A proline sits on a strand of the target, the gamma-butyrobetaine hydroxylase-like N-terminal domain-containing protein, with a nanobody's CDR1 and CDR3 loops gathered around it. Nearby, CDR3 pairs its backbone with the target's first strand.

Target: MSDAPANIRALQSEQILELTWENQAAVRIPYKHLRGECPCASCRNEWTGELILDPSTIRPDLKLEGMEPIGNYAIRLGWNDGHSSGLYTWETLERLALPFRG

Starting nanobody: QVQLQESGGGLVQPGGSLRLSCAASGFTVSDSHMSWVRQAPGEGREWVSSILARGGTLYYADSVKGRFTIARDNVKNTLYLLMDSLKSDDTAVYYCARLDEPNKYELRRYWGQGTQVTVSS

Backbone model:
């Protein structure tokens, strides 16, 4: 199981979640990417993992309205489109961060 | 200044029990999301248990359910992990961790230096 980042910051004006793991450079994940990759059952088929959400429906003015820690293994992200059922494990966040490293 | 100091680790036989403590300073344990995380030699960190701020909802990894109990003492500002029915697979360094929310746009994580638990016959 992946470790939690040392720091997570929401950069609202840039629509970016910035994550910093211990002894690593910070990585910035766009809100659009996080919202589009939401792991909840409304956004992904619970049996196959296939994306149900149509990415073209993600609003261009997306804002994060909250981050809630769940156990020591995940955060729940709440969005200004009313969607807040996505639990992002630290492993999921590391995976989603890979395209944006570097 | 936030500090977390773990203690209570040691050598124990399989089936034995230990109580780990995490003395906290610089913040109030009951206002924080607190966790225990362990790391076995040559492995990544594995989440063990959490107690949420305020309401105190408890979470356990499947591997420890029914054997471990997370608790806090708000008077002593201390987090505990009560470990029963210990197995060799429980051998690890155990870390106390805090996830801080200084505002709704930031999460910051702290943890201590850890305490060694060794389960061997």

All structures here are computed, and every verdict on binding comes from them rather than from measurement. Numbering is sequential along each chain, not by an antibody scheme. Edits are always to the nanobody, whose starting sequence is our first running best.

## Position 97

Problem: Ala97, at the base of CDR3, has no consistent target contact. Can Ala97 to Asn be regarded as beneficial for engagement?

Solution: No, it is predicted to be inconsequential, and we leave it behind. The mutant's placement is too uncertain to show what the amide does.

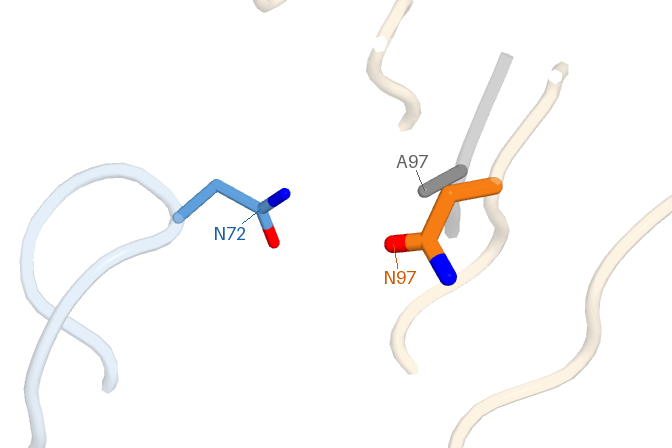
Ala97 to Asn beside target Asn72, with the old side chain gray, the new one orange and the target blue. In every panel, a dashed line is a polar contact in that particular model; only those that persist from model to model count as bonds in the text.

## Positions 105 and 107

Problem: In CDR3, Tyr105 touches target Ala10 and Gln12, and Leu107 touches target Ile8, Met67 and Pro69. Their backbones hydrogen-bond to Ala10 and Ile8, respectively. With Tyr105 to Leu and Leu107 to Pro, does the mutant hold on as well as before?

Solution: No, it is predicted to hold on less well. No reliable structure emerges, but proline lacks a backbone NH and could disrupt the strand pairing. Neither edit is tested alone here.

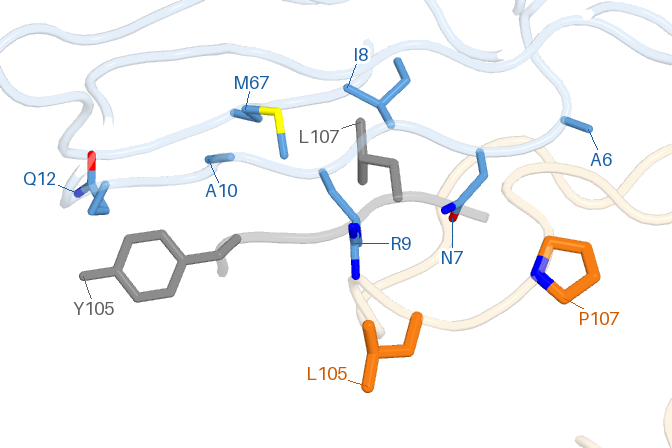
Tyr105 to Leu and Leu107 to Pro, overlaid on the earlier pose near target Ile8 and Ala10.

## Position 106

Problem: Glu106 in CDR3 lies against target Arg9. Does Glu106 to Asn improve recognition?

Solution: No, predicted recognition worsens. Losing a negative charge beside arginine may be responsible, though the new contacts are uncertain.

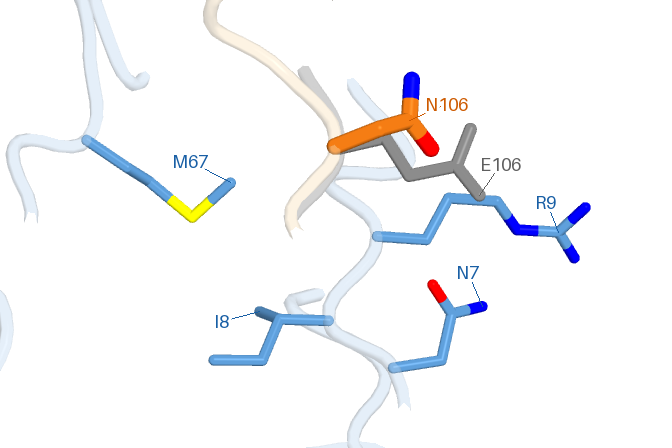
Glu106 to Asn near target Asn7, Ile8 and Arg9.

## Positions 106 and 108

Problem: While Glu106 meets target Arg9, the binder's Arg108 only grazes target Ala6 and Asn7. Are Glu106 to Leu and Arg108 to Trp beneficial together?

Solution: No, the pair is computed to be detrimental. Hydrophobic groups may suit this polar side of the strand poorly, but we have no dependable structure to check.

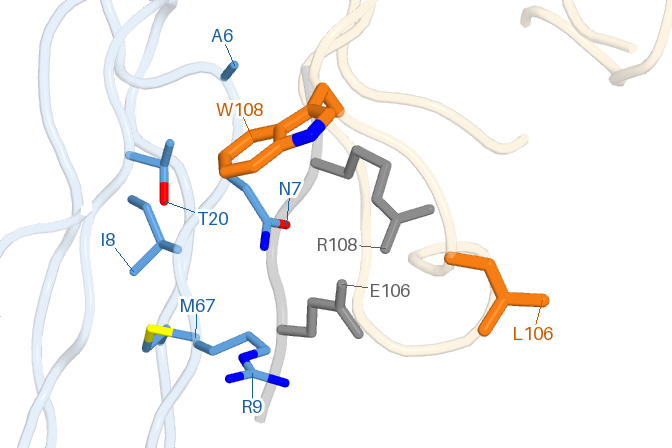
Glu106 to Leu and Arg108 to Trp, overlaid on the earlier pose near target Asn7 and Arg9.

## Position 108

Problem: Take Arg108 to Leu alone, at that glancing contact with target Ala6 and Asn7. Does the mutant keep its hold?

Solution: No, its predicted hold weakens, and its placement is unclear. So light an original contact does not explain the loss.

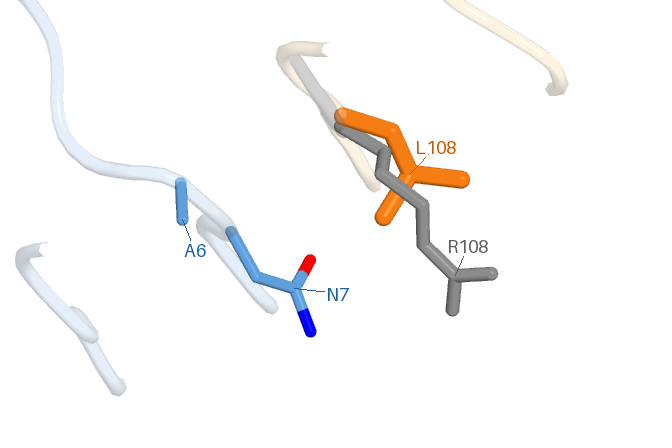
Arg108 to Leu beside target Ala6 and Asn7.

## Positions 33 and 109

Problem: His33 in CDR1 touches target Pro69 and hydrogen-bonds to the target's Gly71 backbone. Arg109 in CDR3 forms a salt bridge with target Asp3, and rests against and hydrogen-bonds to target Ala4 and Ala6. Do His33 to Thr and Arg109 to Met improve recognition?

Solution: No; predicted recognition is essentially unaffected. Without a trustworthy structure, we cannot tell harmless edits from opposing effects. The starting design remains the running best.

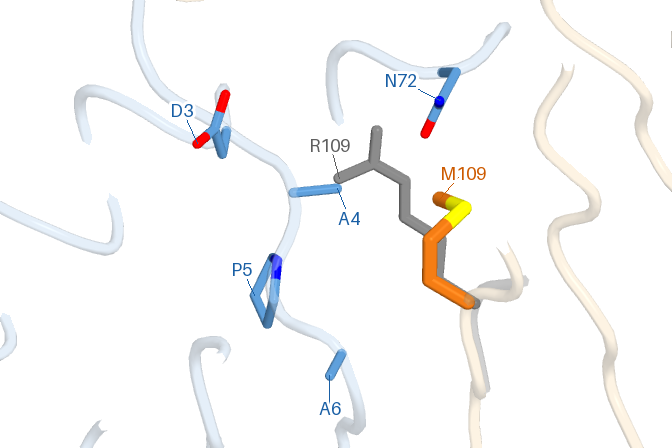
Arg109 to Met near target Asp3, Ala4 and Ala6.

## Position 107

Problem: Leu107 nestles among target Ile8, Met67 and Pro69. Can Leu107 to Phe be considered beneficial?

Solution: No, it is predicted to be detrimental. The new contacts are unresolved, but this hydrophobic patch may care about shape and fit leucine better than a rigid ring.

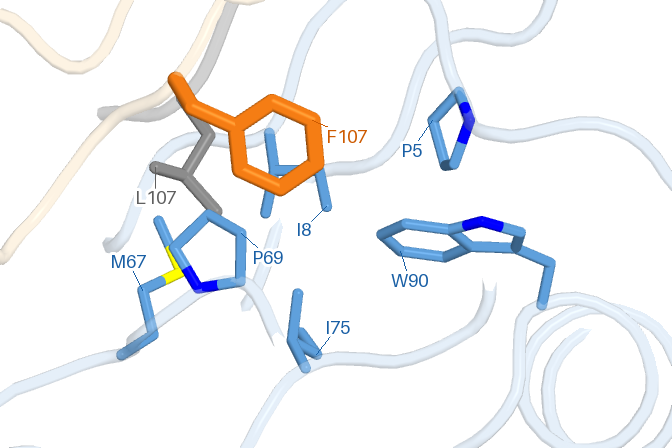
Leu107 to Phe among target Ile8, Met67, Pro69 and Ile75.

## Positions 105 and 109

Problem: Tyr105 still meets target Ala10 and Gln12, and Arg109 target Asp3, Ala4 and Ala6. With Tyr105 to Leu and Arg109 to Met, does the nanobody hold on as well?

Solution: Yes, and it is predicted to hold even better, becoming the running best. Leu105 keeps tyrosine's contacts and adds target Leu64. Met109 gives up the salt bridge and the hydrogen bond to Ala4, but retains the packing and the backbone bond to Ala6. Hydrophobic fit may outweigh those losses, though we cannot credit either edit alone.

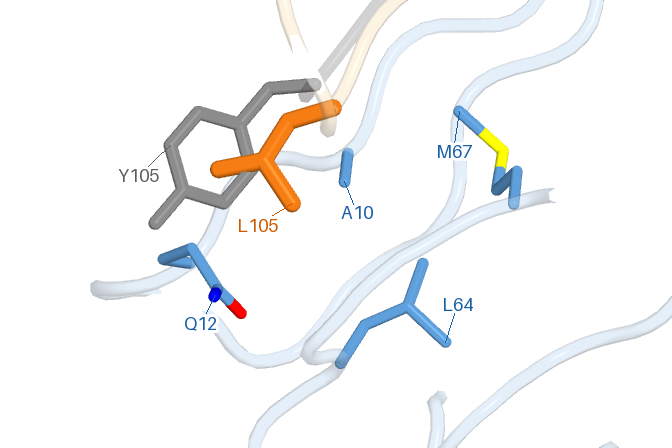
Tyr105 to Leu near target Ala10, Gln12 and Leu64.

## Position 104

Problem: Lys104 in CDR3 brushes target Glu65, Gly66 and Met67. Does Lys104 to Pro confer improved recognition?

Solution: No; modelled recognition stays about the same, so the running best stands. Proline only skims Met67, apparently trading one marginal contact for another.

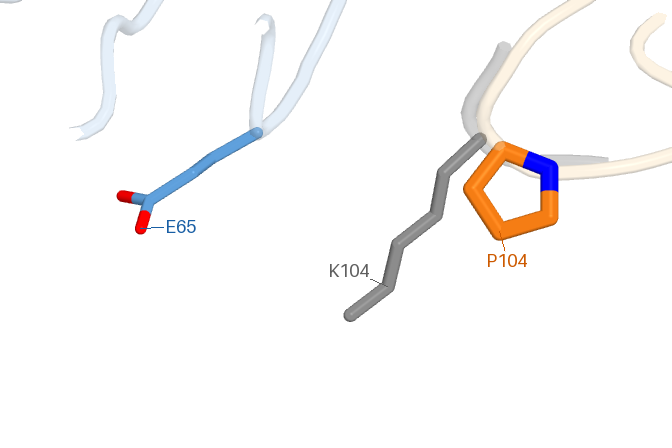
Lys104 to Pro beside target Glu65.

## Positions 101 and 104

Problem: Glu101 in CDR3 rests on target Pro69, while Lys104 hardly reaches the same strand. Is Glu101 to Leu with Lys104 to Pro beneficial?

Solution: Yes, the prediction is favorable, and both edits join the running best. Leu101 covers target Met67 and Pro69, and Pro104 makes a backbone hydrogen bond with Met67. The binder's Leu99 gains target Asn72, while its Glu106 loses target Arg9 and its Leu107 loses Met67. Since proline alone changed little, leucine's nonpolar packing probably matters, perhaps helped by a stiffer loop.

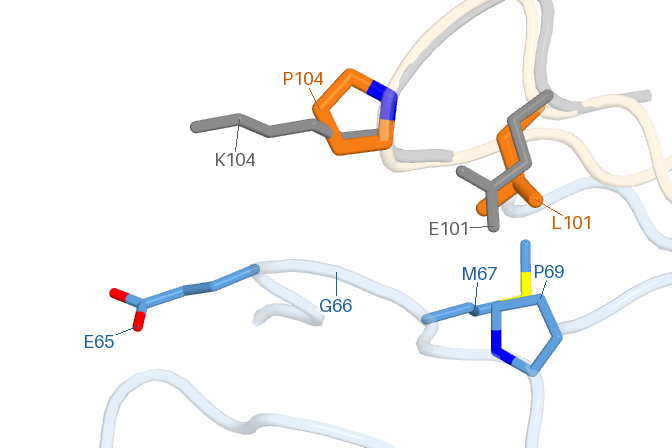
Lys104 to Pro and Glu101 to Leu along target Met67 and Pro69.

## Positions 97 and 99

Problem: Ala97 now grazes target Asn72, and its CDR3 neighbor Leu99 touches target Pro69 and Asn72. With Ala97 to Asn and Leu99 to Gln, does the mutant hold on as well?

Solution: Yes, and its computed hold is better, so both edits are carried forward. Asn97 hydrogen-bonds to Asn72, while Gln99 stays on Pro69 and bonds to the target's Gly71 backbone. The binder's Met109 loses a contact with Asn72. The amides plausibly satisfy this polar loop. Asn97 made little difference earlier, so any benefit from it may depend on its neighbors.

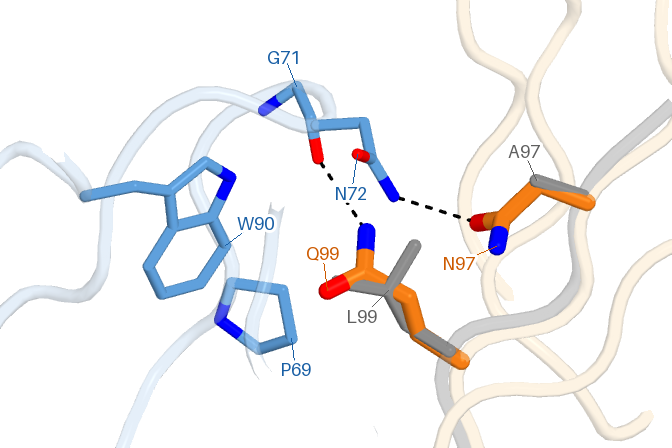
Leu99 to Gln and Ala97 to Asn near target Pro69, Gly71 and Asn72.

## Position 109

Problem: Met109 lies against target Ala4, Ala6 and Trp90, its backbone paired with Ala6. Does Met109 to Gln improve recognition?

Solution: Yes, predicted recognition improves greatly, giving a new running best. Gln109 leaves Trp90, keeps the alanine contacts and hydrogen-bonds to target Asn72, which the binder's Gln99 now touches too. Glutamine offers roughly methionine's reach with a polar tip, which likely suits Asn72 better.

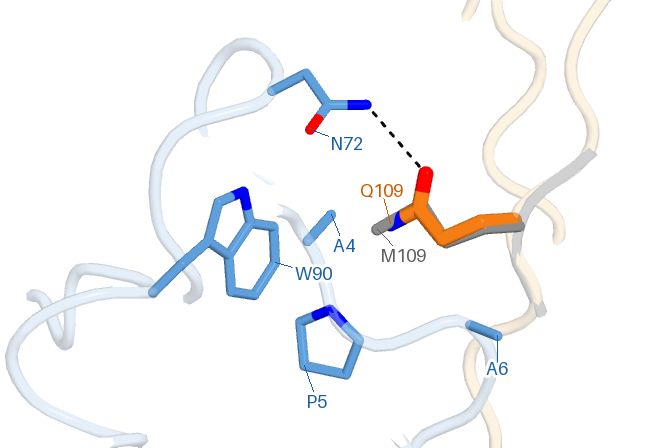
Met109 to Gln among target Ala4, Ala6, Asn72 and Trp90.

## Positions 105 and 107 revisited

Problem: Leu105 touches target Ala10, Gln12 and Leu64, and Leu107 sits on target Ile8. Can Leu105 to Ile with Leu107 to Asn be regarded as beneficial?

Solution: No, the pair is predicted to be severely detrimental, and yields no reliable structure. An amide on a hydrophobic patch could be costly, as could branching nearer the backbone at 105; we cannot separate the two.

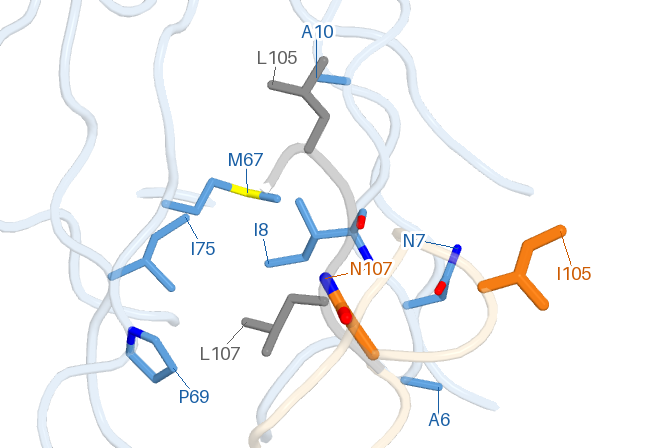
Leu107 to Asn and Leu105 to Ile, overlaid on the earlier pose near target Ile8 and Ala10.

## Positions 99 and 107

Problem: Gln99 touches target Pro69 and Asn72 and bonds to target Gly71, while Leu107 pairs with target Ile8. With Gln99 to Leu and Leu107 to Met, is the hold as good as before?

Solution: No, it is expected to be far weaker. Leu99 retains only Pro69, and Met107 adds target Trp90. The binder's Gln109 gains a bond to the target's Pro5 backbone, but its His33 and Trp111 lose packing against Gly71 and Asn72, respectively. A loosened grip on that loop may explain the decline.

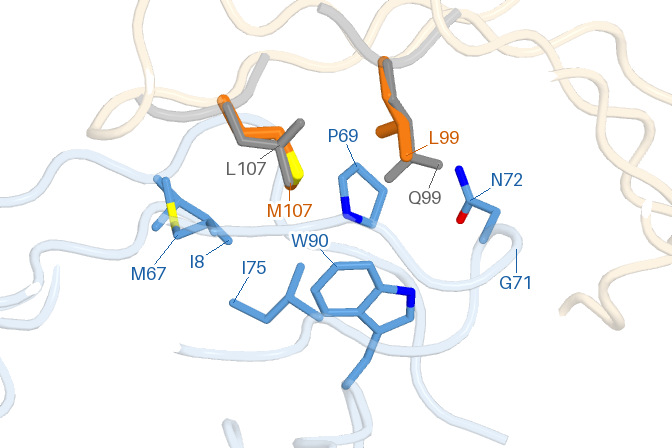
Leu107 to Met and Gln99 to Leu near target Ile8, Gly71 and Trp90.

## Position 107 revisited

Problem: Now take Leu107 to Met alone, replacing the leucine on target Ile8. Does recognition improve?

Solution: No, predicted recognition worsens. Met107 keeps Ile8 and adds target Pro69, Ile75 and Trp90, yet the binder's His33 again loses its packing on target Gly71. The longer side chain may nudge the interface out of alignment. The steeper fall with Leu99 suggests that Gln99 also matters.

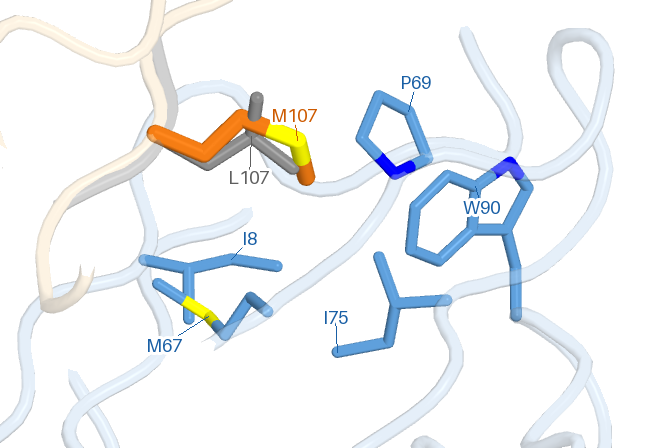
Leu107 to Met among target Ile8, Pro69, Ile75 and Trp90.

## Position 101

Problem: Leu101 covers target Met67 and Pro69. Is Leu101 to Trp beneficial for engagement?

Solution: No, it is computed to be strongly detrimental. The indole may be too bulky here, although no dependable structure confirms that.

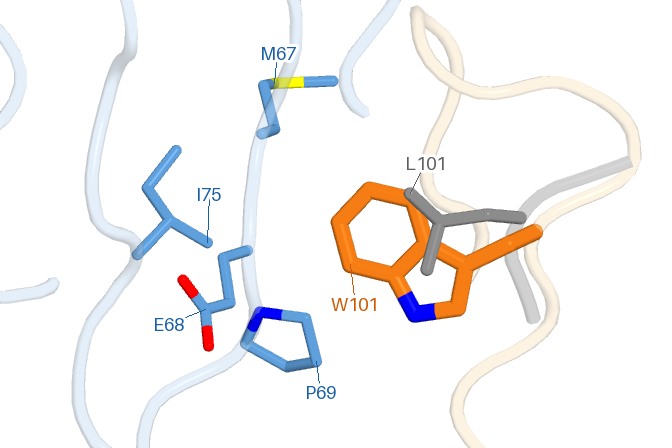
Leu101 to Trp near target Met67, Glu68 and Pro69.

## What the target wants

The overall best is the mutant that introduced Gln109, which also carries Asn97, Gln99, Leu101, Pro104 and Leu105. It is predicted to bind far better than the start, with a confidently modelled interface.

Final nanobody: QVQLQESGGGLVQPGGSLRLSCAASGFTVSDSHMSWVRQAPGEGREWVSSILARGGTLYYADSVKGRFTIARDNVKNTLYLLMDSLKSDDTAVYYCNRQDLPNPLELRQYWGQGTQVTVSS

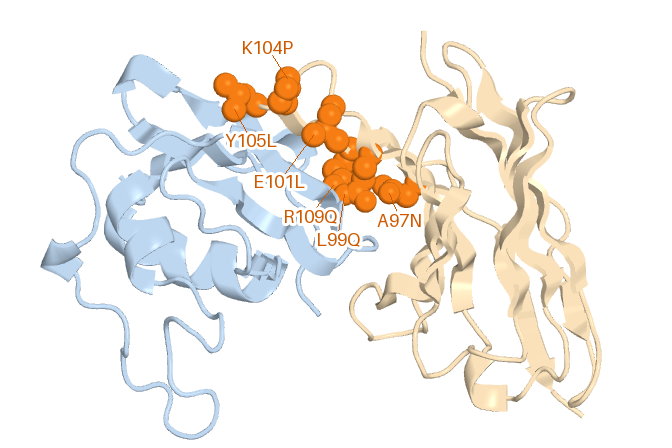
The final complex, with the target pale blue, the binder pale orange and side chains that differ from the start as orange spheres.

The predictions favor amides at binder positions 97, 99 and 109, hydrogen-bonding to the target's Gly71 and Asn72 loop, with the binder's His33 and framework Val37, Trp47 and Trp111 packed around it. They also favor backbone pairing from binder positions 105, 107 and 109 to target Ala10, Ile8 and Ala6, and from Pro104 to target Met67.

On the nonpolar patches, the favored design uses leucine: at 101 over target Met67 and Pro69, at 105 beside target Leu64, and at 107 on target Ile8. The predictions argue for keeping the binder's charged Glu106 and Arg108, and for avoiding tryptophan at 101, a return to leucine at 99, and the replacements tried at 107, even one that touches more of the target.